# Mutating a minibinder against a Prevotellaceae transcription-repair-coupling factor domain protein

The target was a protein containing a transcription-repair-coupling factor domain, from a Prevotellaceae bacterium.

Target sequence, possibly a single domain: MLLYRELDSLASQEQIEAFRQRMKDRFGDLPPEGEELLRIVPLRALGRKAGAERLVLRKRTMTLYFVANPDSPFYRSNTFGKIIDFATQSFQRCVLEETGGKRRMKIKDVPSVETALLTLRAMLGGEE

Starting binder sequence: QSEMASFLKNLGSSIESVDEESRELLRRAKEMLDNADDSDEDLYEIFMMFAKVVSQLNFAIKL

Predicted complex (target, then binder):
Amino acid sequence: MLLYRELDSLASQEQIEAFRQRMKDRFGDLPPEGEELLRIVPLRALGRKAGAERLVLRKRTMTLYFVANPDSPFYRSNTFGKIIDFATQSFQRCVLEETGGKRRMKIKDVPSVETALLTLRAMLGGEE
Amino acid sequence: QSEMASFLKNLGSSIESVDEESRELLRRAKEMLDNADDSDEDLYEIFMMFAKVVSQLNFAIKL
């Protein structure tokens, strides 16, 4: 039997797919904007896995605001190590910033939610 | 309760405006959701309004 959190996640995925099918049957294929909206679900999940408390998309730039407490164990975690590695390998596109002890990462050339999602997947190593 | 209404309510609680341009559009989308029936036509209209907010790529999401 699945844990409560896993059951909730699976139900949400099934609910979204059932919704997609019902809307498709009644109104036709979702336009690209509608498909982008549905991508917010996995985007939020990956943002949380990345240790972010807030994700901003503005002017083709994605900004991840990490946990505000500078003493959080997150900053010594393997996940944060992957984030640093990504920033290093992608230095032309990506910058890690700090203001008042709070850290954020800005990633340029993110023209869509789909690209944001692919970017977070690459940063986290495909969850291996 | 409808899958669509649940999705939109969850989305509405997590999405935030980052500037004045997106704030008004988002406010209207949330207002429509608060006043909507559970009919597929109303929910589809509201869904597309949120899609418009997201497609402007000028928003924040609380995680």

All structures and mutational effects described here were computed, and none was measured experimentally.

## 1. N58I and F59P

Together, N58I and F59P left predicted stability about level, so the starting binder remained the working design. I58 lay against target R58, giving up asparagine's backbone hydrogen bond to target L57. Proline kept the phenylalanine's backbone bond and packing with target L57 but no longer reached I40.

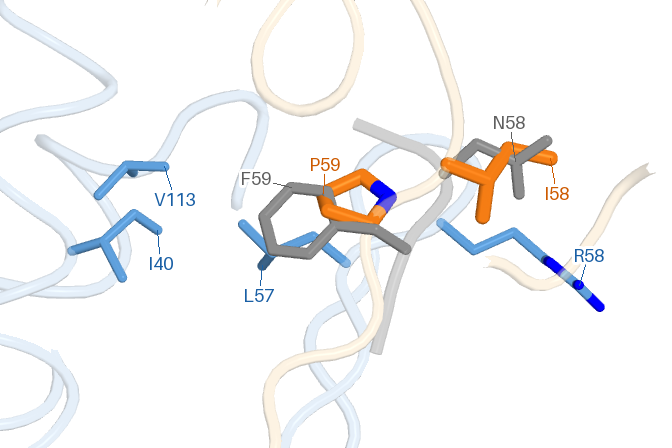
F59P and N58I near target I40, L57 and R58, with old side chains gray, new ones orange and target residues blue. The close-ups each come from a single predicted structure, whose polar contacts are dashed; the description keeps to bonds found in a majority of the models.

## 2. L11K and E41D

The candidate carrying L11K and E41D was predicted to destabilize the complex and was dropped. L11, in the binder's first helix, had rested on target L37; lysine met V41 instead and brought its positive charge close to target R44. The shorter D41 lost the salt bridge to target R26. Either electrostatic change could have been responsible.

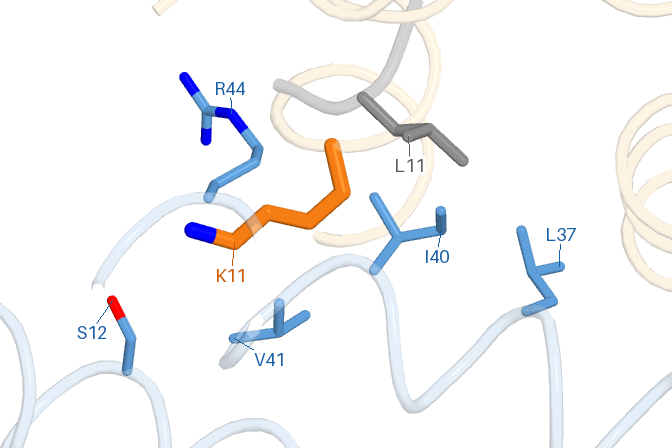
L11K with target L37, I40, V41 and R44.

## 3. Y44A and N58Q

Y44A with N58Q made little predicted difference, and neither was kept. Tyrosine, in the binder's third helix, had covered target M23 and F27, whereas alanine reached only M23. Q58 exchanged the backbone bond to target L57 for packing on R58. The tyrosine ring seemed dispensable, at least in this pairing.

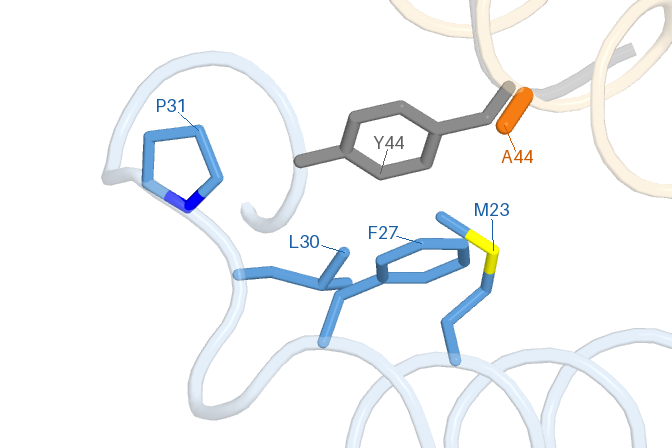
Y44A beside target M23, F27, L30 and P31.

## 4. N10E and F47K

Combining N10E and F47K brought a large predicted loss, leaving the working design in place. E10 turned a hydrogen bond with target R44 into a salt bridge, ordinarily a reasonable exchange. F47, however, had nestled among target F19, L30, G34, L37 and L38, and lysine only grazed L30 and L37. Offering a charge to that hydrophobic patch was the likelier cause.

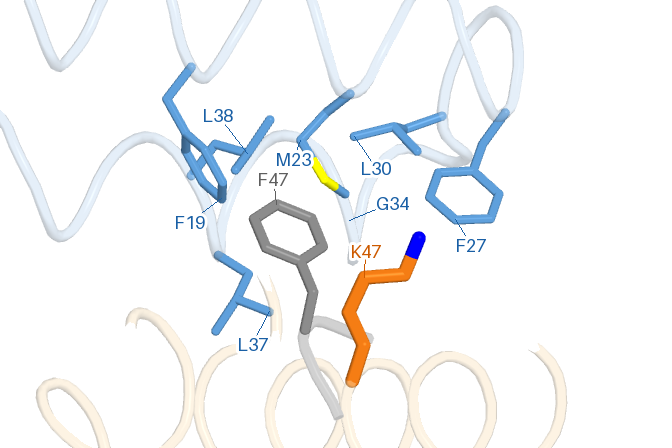
F47K among target F19, L30, G34, L37 and L38.

## 5. A51Y and L63A

A51Y and L63A were predicted to destabilize the complex greatly and were discarded. Y51 still touched target E33 but lost alanine's contact with L37. The binder's terminal leucine had lain against target R44, G47 and the stretch from A52 to L55; alanine kept the backbone bonds to R48 and E53 but packed only on R48. An emptied pocket, excess bulk at binder position 51, or both could explain the result.

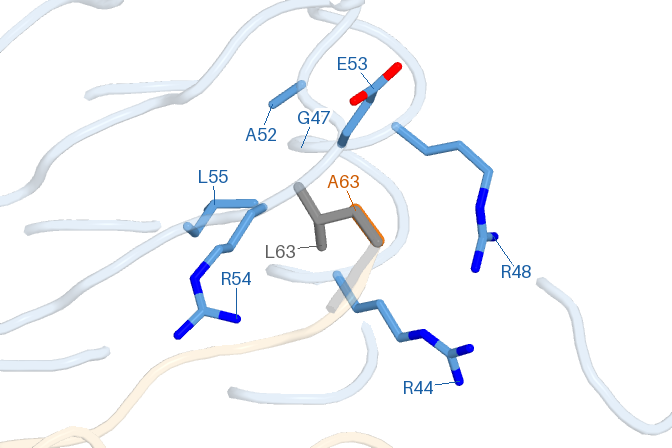
L63A with target R44, G47, R48 and A52 through L55.

## 6. F47V and L63F

With F47V and L63F, the prediction hardly moved, and the working design stood. Valine made a smaller footprint than F47, on target F19 and M23. F63 occupied the leucine's site and added packing on target R48, though the backbone bonds to R48 and E53 disappeared. Set beside the previous two candidates, this suggested that binder position 47 tolerated a smaller nonpolar residue and position 63 a larger one.

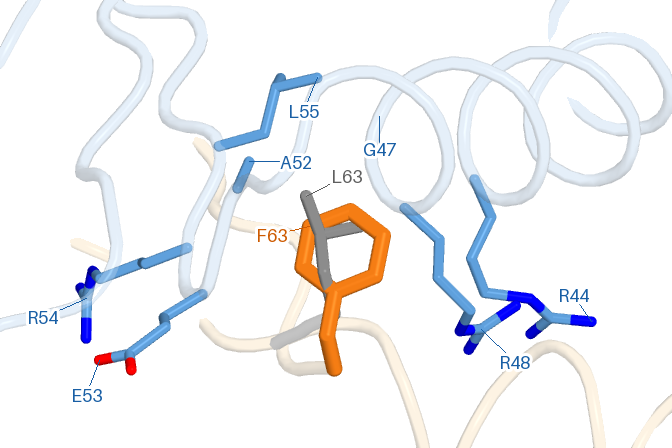
L63F with target R44, R48, E53 and L55.

## 7. N10W and A60L

Introducing N10W and A60L produced neither a clear predicted gain nor a loss, so both were left behind. Tryptophan replaced the hydrogen bond to target R44 with one to D8 and spread across Y4, L7, I40, V41 and R44. L60 settled on target V56, which alanine had only brushed. Elsewhere, salt bridges from binder E16 to target R54 and binder D40 to target R22 vanished, perhaps offsetting the added packing.

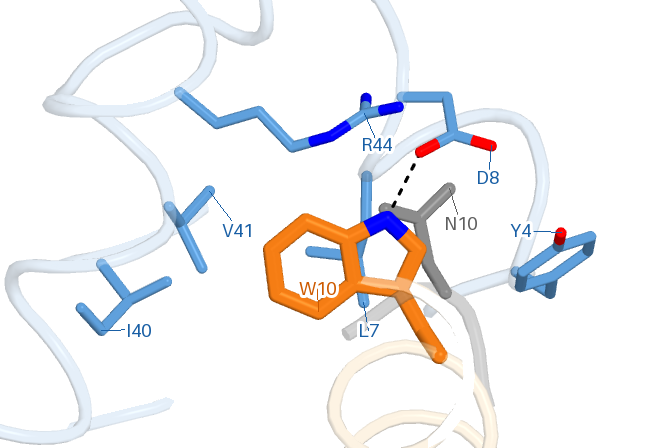
N10W with target Y4, L7, D8, I40, V41 and R44.

## 8. M4Q and N58D

M4Q and N58D were predicted to stabilize the complex, and this candidate became the working design. Q4 kept methionine's contact with target F19 while trading M23 for R22. D58 formed a salt bridge with target R58, where asparagine had made a backbone bond to target L57. Binder F7 and L8 also gained contact with target F19. Charge pairing and closer packing of the first helix were both plausible contributors, but neither mutation was tested alone.

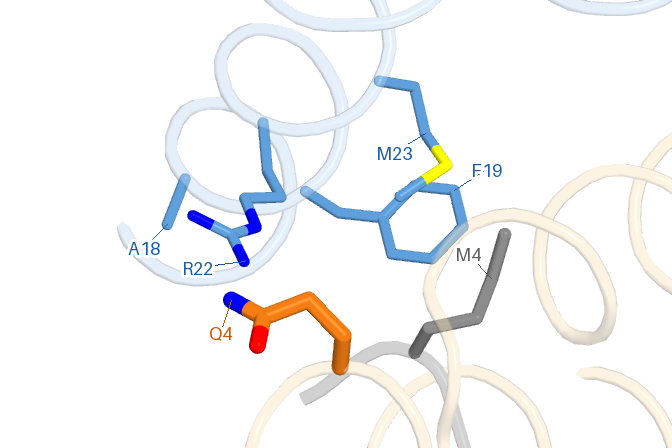
M4Q beside target A18, F19, R22 and M23.

## 9. V18F and F59I

Adding V18F and F59I gave a predicted gain, and both were carried forward. In a binder loop, V18 had touched only target R58; the broader phenylalanine also covered V56. I59 lost target I40 but preserved the packing and backbone bond with target L57. Binder K62 gained a backbone hydrogen bond to target R44. Fuller coverage of the target's strand may have helped, though the credit belonged to the pair.

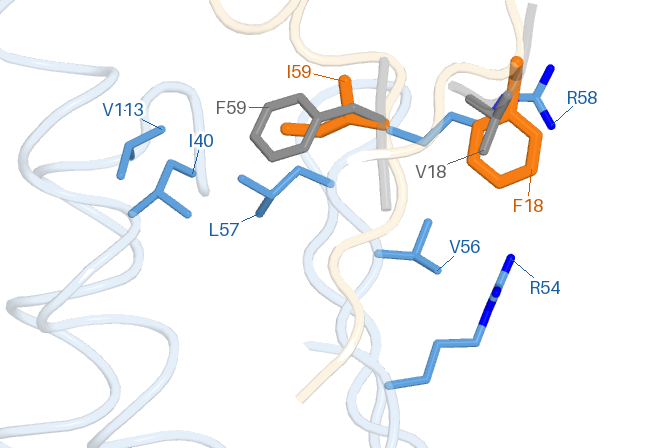
F59I and V18F with target I40, V56, L57 and R58.

## 10. L11I and D58N

The L11I and D58N candidate was predicted to be about as stable in complex as the working design and was not adopted. Isoleucine stayed on target L37 and swapped I40 for V41, preserving a hydrophobic contact. N58 retained the backbone bond to target L57, which D58 also made in the working design, and replaced the R58 salt bridge with a hydrogen bond. That argued against the bridge being essential.

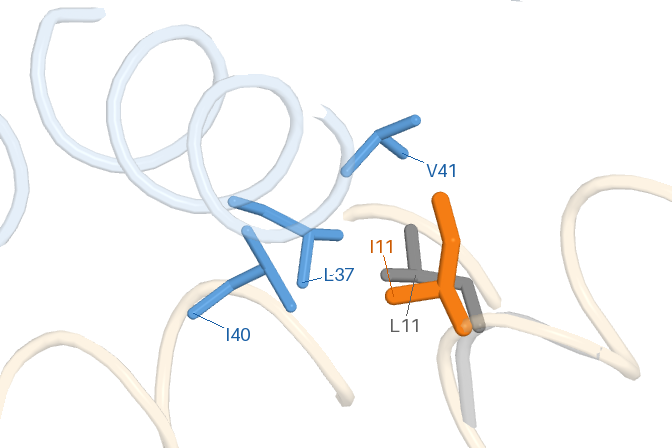
L11I beside target L37, I40 and V41.

## 11. E41N and D58Y

For E41N with D58Y, the predicted loss was large, and the pair was rejected. Binder E41 had formed a salt bridge with target R26, and binder D58 another with target R58. The new complex could not be modelled reliably, so there were no trustworthy contacts to explain the loss. Removing both acids at once was a possible cause.

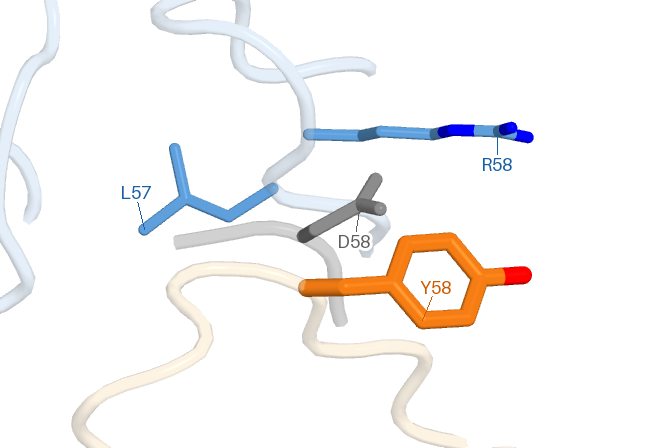
D58Y with target L57 and R58.

## 12. E16I and L57D

E16I and L57D came out roughly neutral in the prediction, leaving the working design unchanged. Isoleucine gave up the salt bridge to target R54 and scarcely reached it. Binder L57 had leaned on target L57, P111 and S112; aspartate instead lay against target R58 and hydrogen-bonded to the backbone of K59 and R60. This binder loop apparently could trade nonpolar packing for polar contacts.

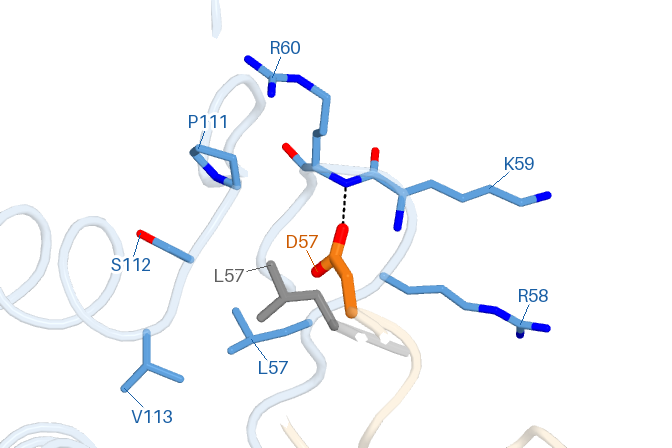
Binder L57D with target R58, K59, R60, P111 and S112.

## 13. E16D and I61V

Shortening two side chains through E16D and I61V had no appreciable predicted effect, and neither was retained. D16 lost the bridge to target R54 and found no consistent partner, again suggesting that this bridge mattered little. Valine, β-branched like isoleucine and well suited to a strand, kept the packing on target I40, R44 and L55 and the backbone bond to L55.

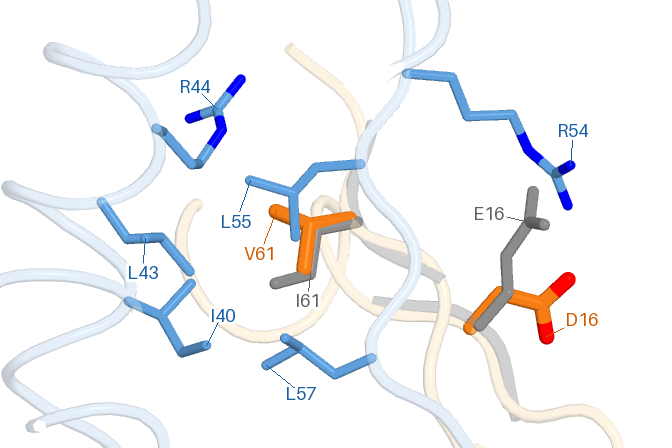
I61V and E16D with target I40, R44, R54 and L55.

## 14. L8E and A51M

The pairing of L8E and A51M was predicted to destabilize the complex severely and went no further. Binder L8 had rested on target F19, and binder A51 against target E33 and L37. No dependable binding arrangement emerged, so any explanation was tentative: glutamate may have suited the aromatic neighbour poorly, or methionine may have been too large for the alanine's space.

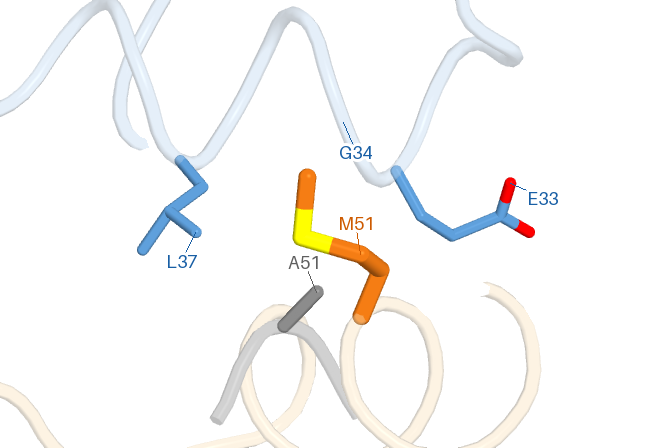
A51M beside target E33, G34 and L37.

## 15. L8I and F50M

After L8I and F50M, predicted stability was much the same, and the working design was kept. Isoleucine maintained leucine's contact with target F19, as might be expected of a similarly sized hydrophobe. Methionine only skimmed target L37, where F50 had packed, suggesting that this ring was not critical.

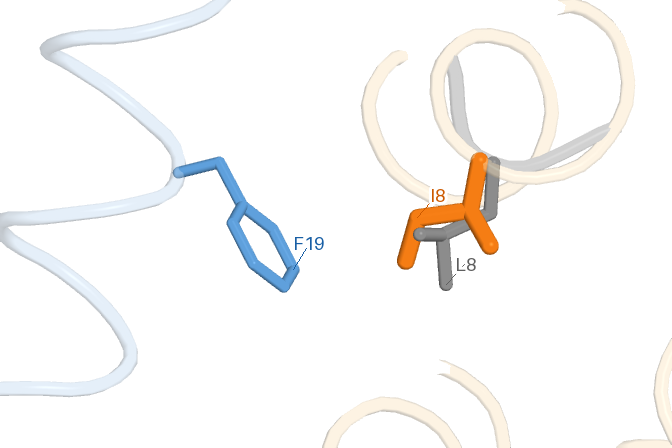
L8I with target F19.

## 16. D40A and D58E

D40A and D58E yielded essentially no predicted change and were not taken up. Alanine still touched target R26 and F27 but lost the salt bridges to R22 and R26. E58 kept the bridge to target R58 and hydrogen-bonded to the backbone of K59, while the backbone bond to target L57 was lost. A new backbone hydrogen bond between binder D38 and target R22 may have partly compensated.

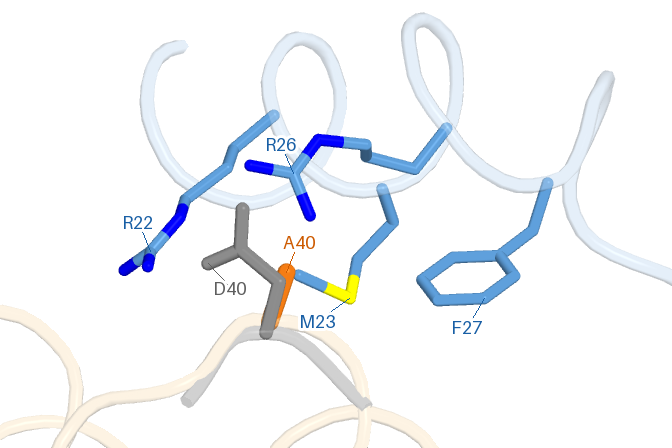
D40A with target R22, M23, R26 and F27.

## The final design and what the target favored

Candidate 9 was the best overall, carrying M4Q, V18F, N58D and F59I. It showed a large predicted gain over the start, with a confidently modelled interface.

Final binder sequence: QSEQASFLKNLGSSIESFDEESRELLRRAKEMLDNADDSDEDLYEIFMMFAKVVSQLDIAIKL

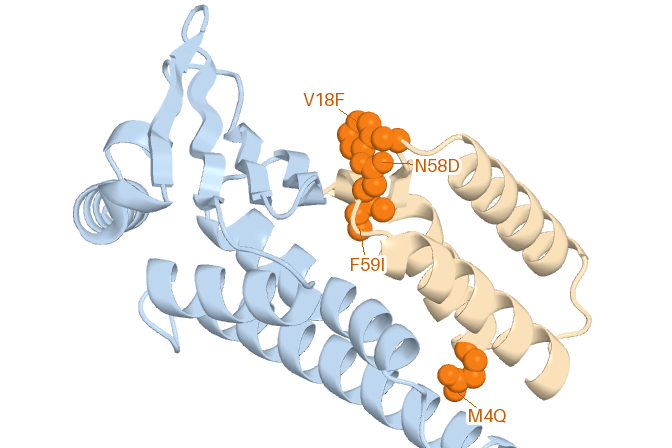
The whole final complex, with the target pale blue, the binder pale orange and side chains that differ from the start as orange spheres.

The predictions favored a hydrophobic face against the target's helices, with binder F7, L8, L11, F47 and V54 covering the surface around target F19, L37, L38 and I40. Alongside it, the backbones of binder residues 58, 59, 61 and 63 paired with target L57, L55 and E53. Isoleucine suited binder position 59, isoleucine or valine position 61, and a large hydrophobe position 63. Near target R58, the favored design had an aromatic residue at binder position 18 and an acid at 58, although asparagine was tolerated there. It also placed Q4 against target F19 and R22, and kept E41 opposite target R26.

Since mutations came in pairs, the things to avoid were inferred. Predicted losses accompanied charges at binder positions 8, 11 or 47, bulky replacements for A51, truncation of L63 and either replacement of E41. The safest pattern was to keep the helical contact patch nonpolar, position 51 small, glutamate at 41 and the terminal pocket filled.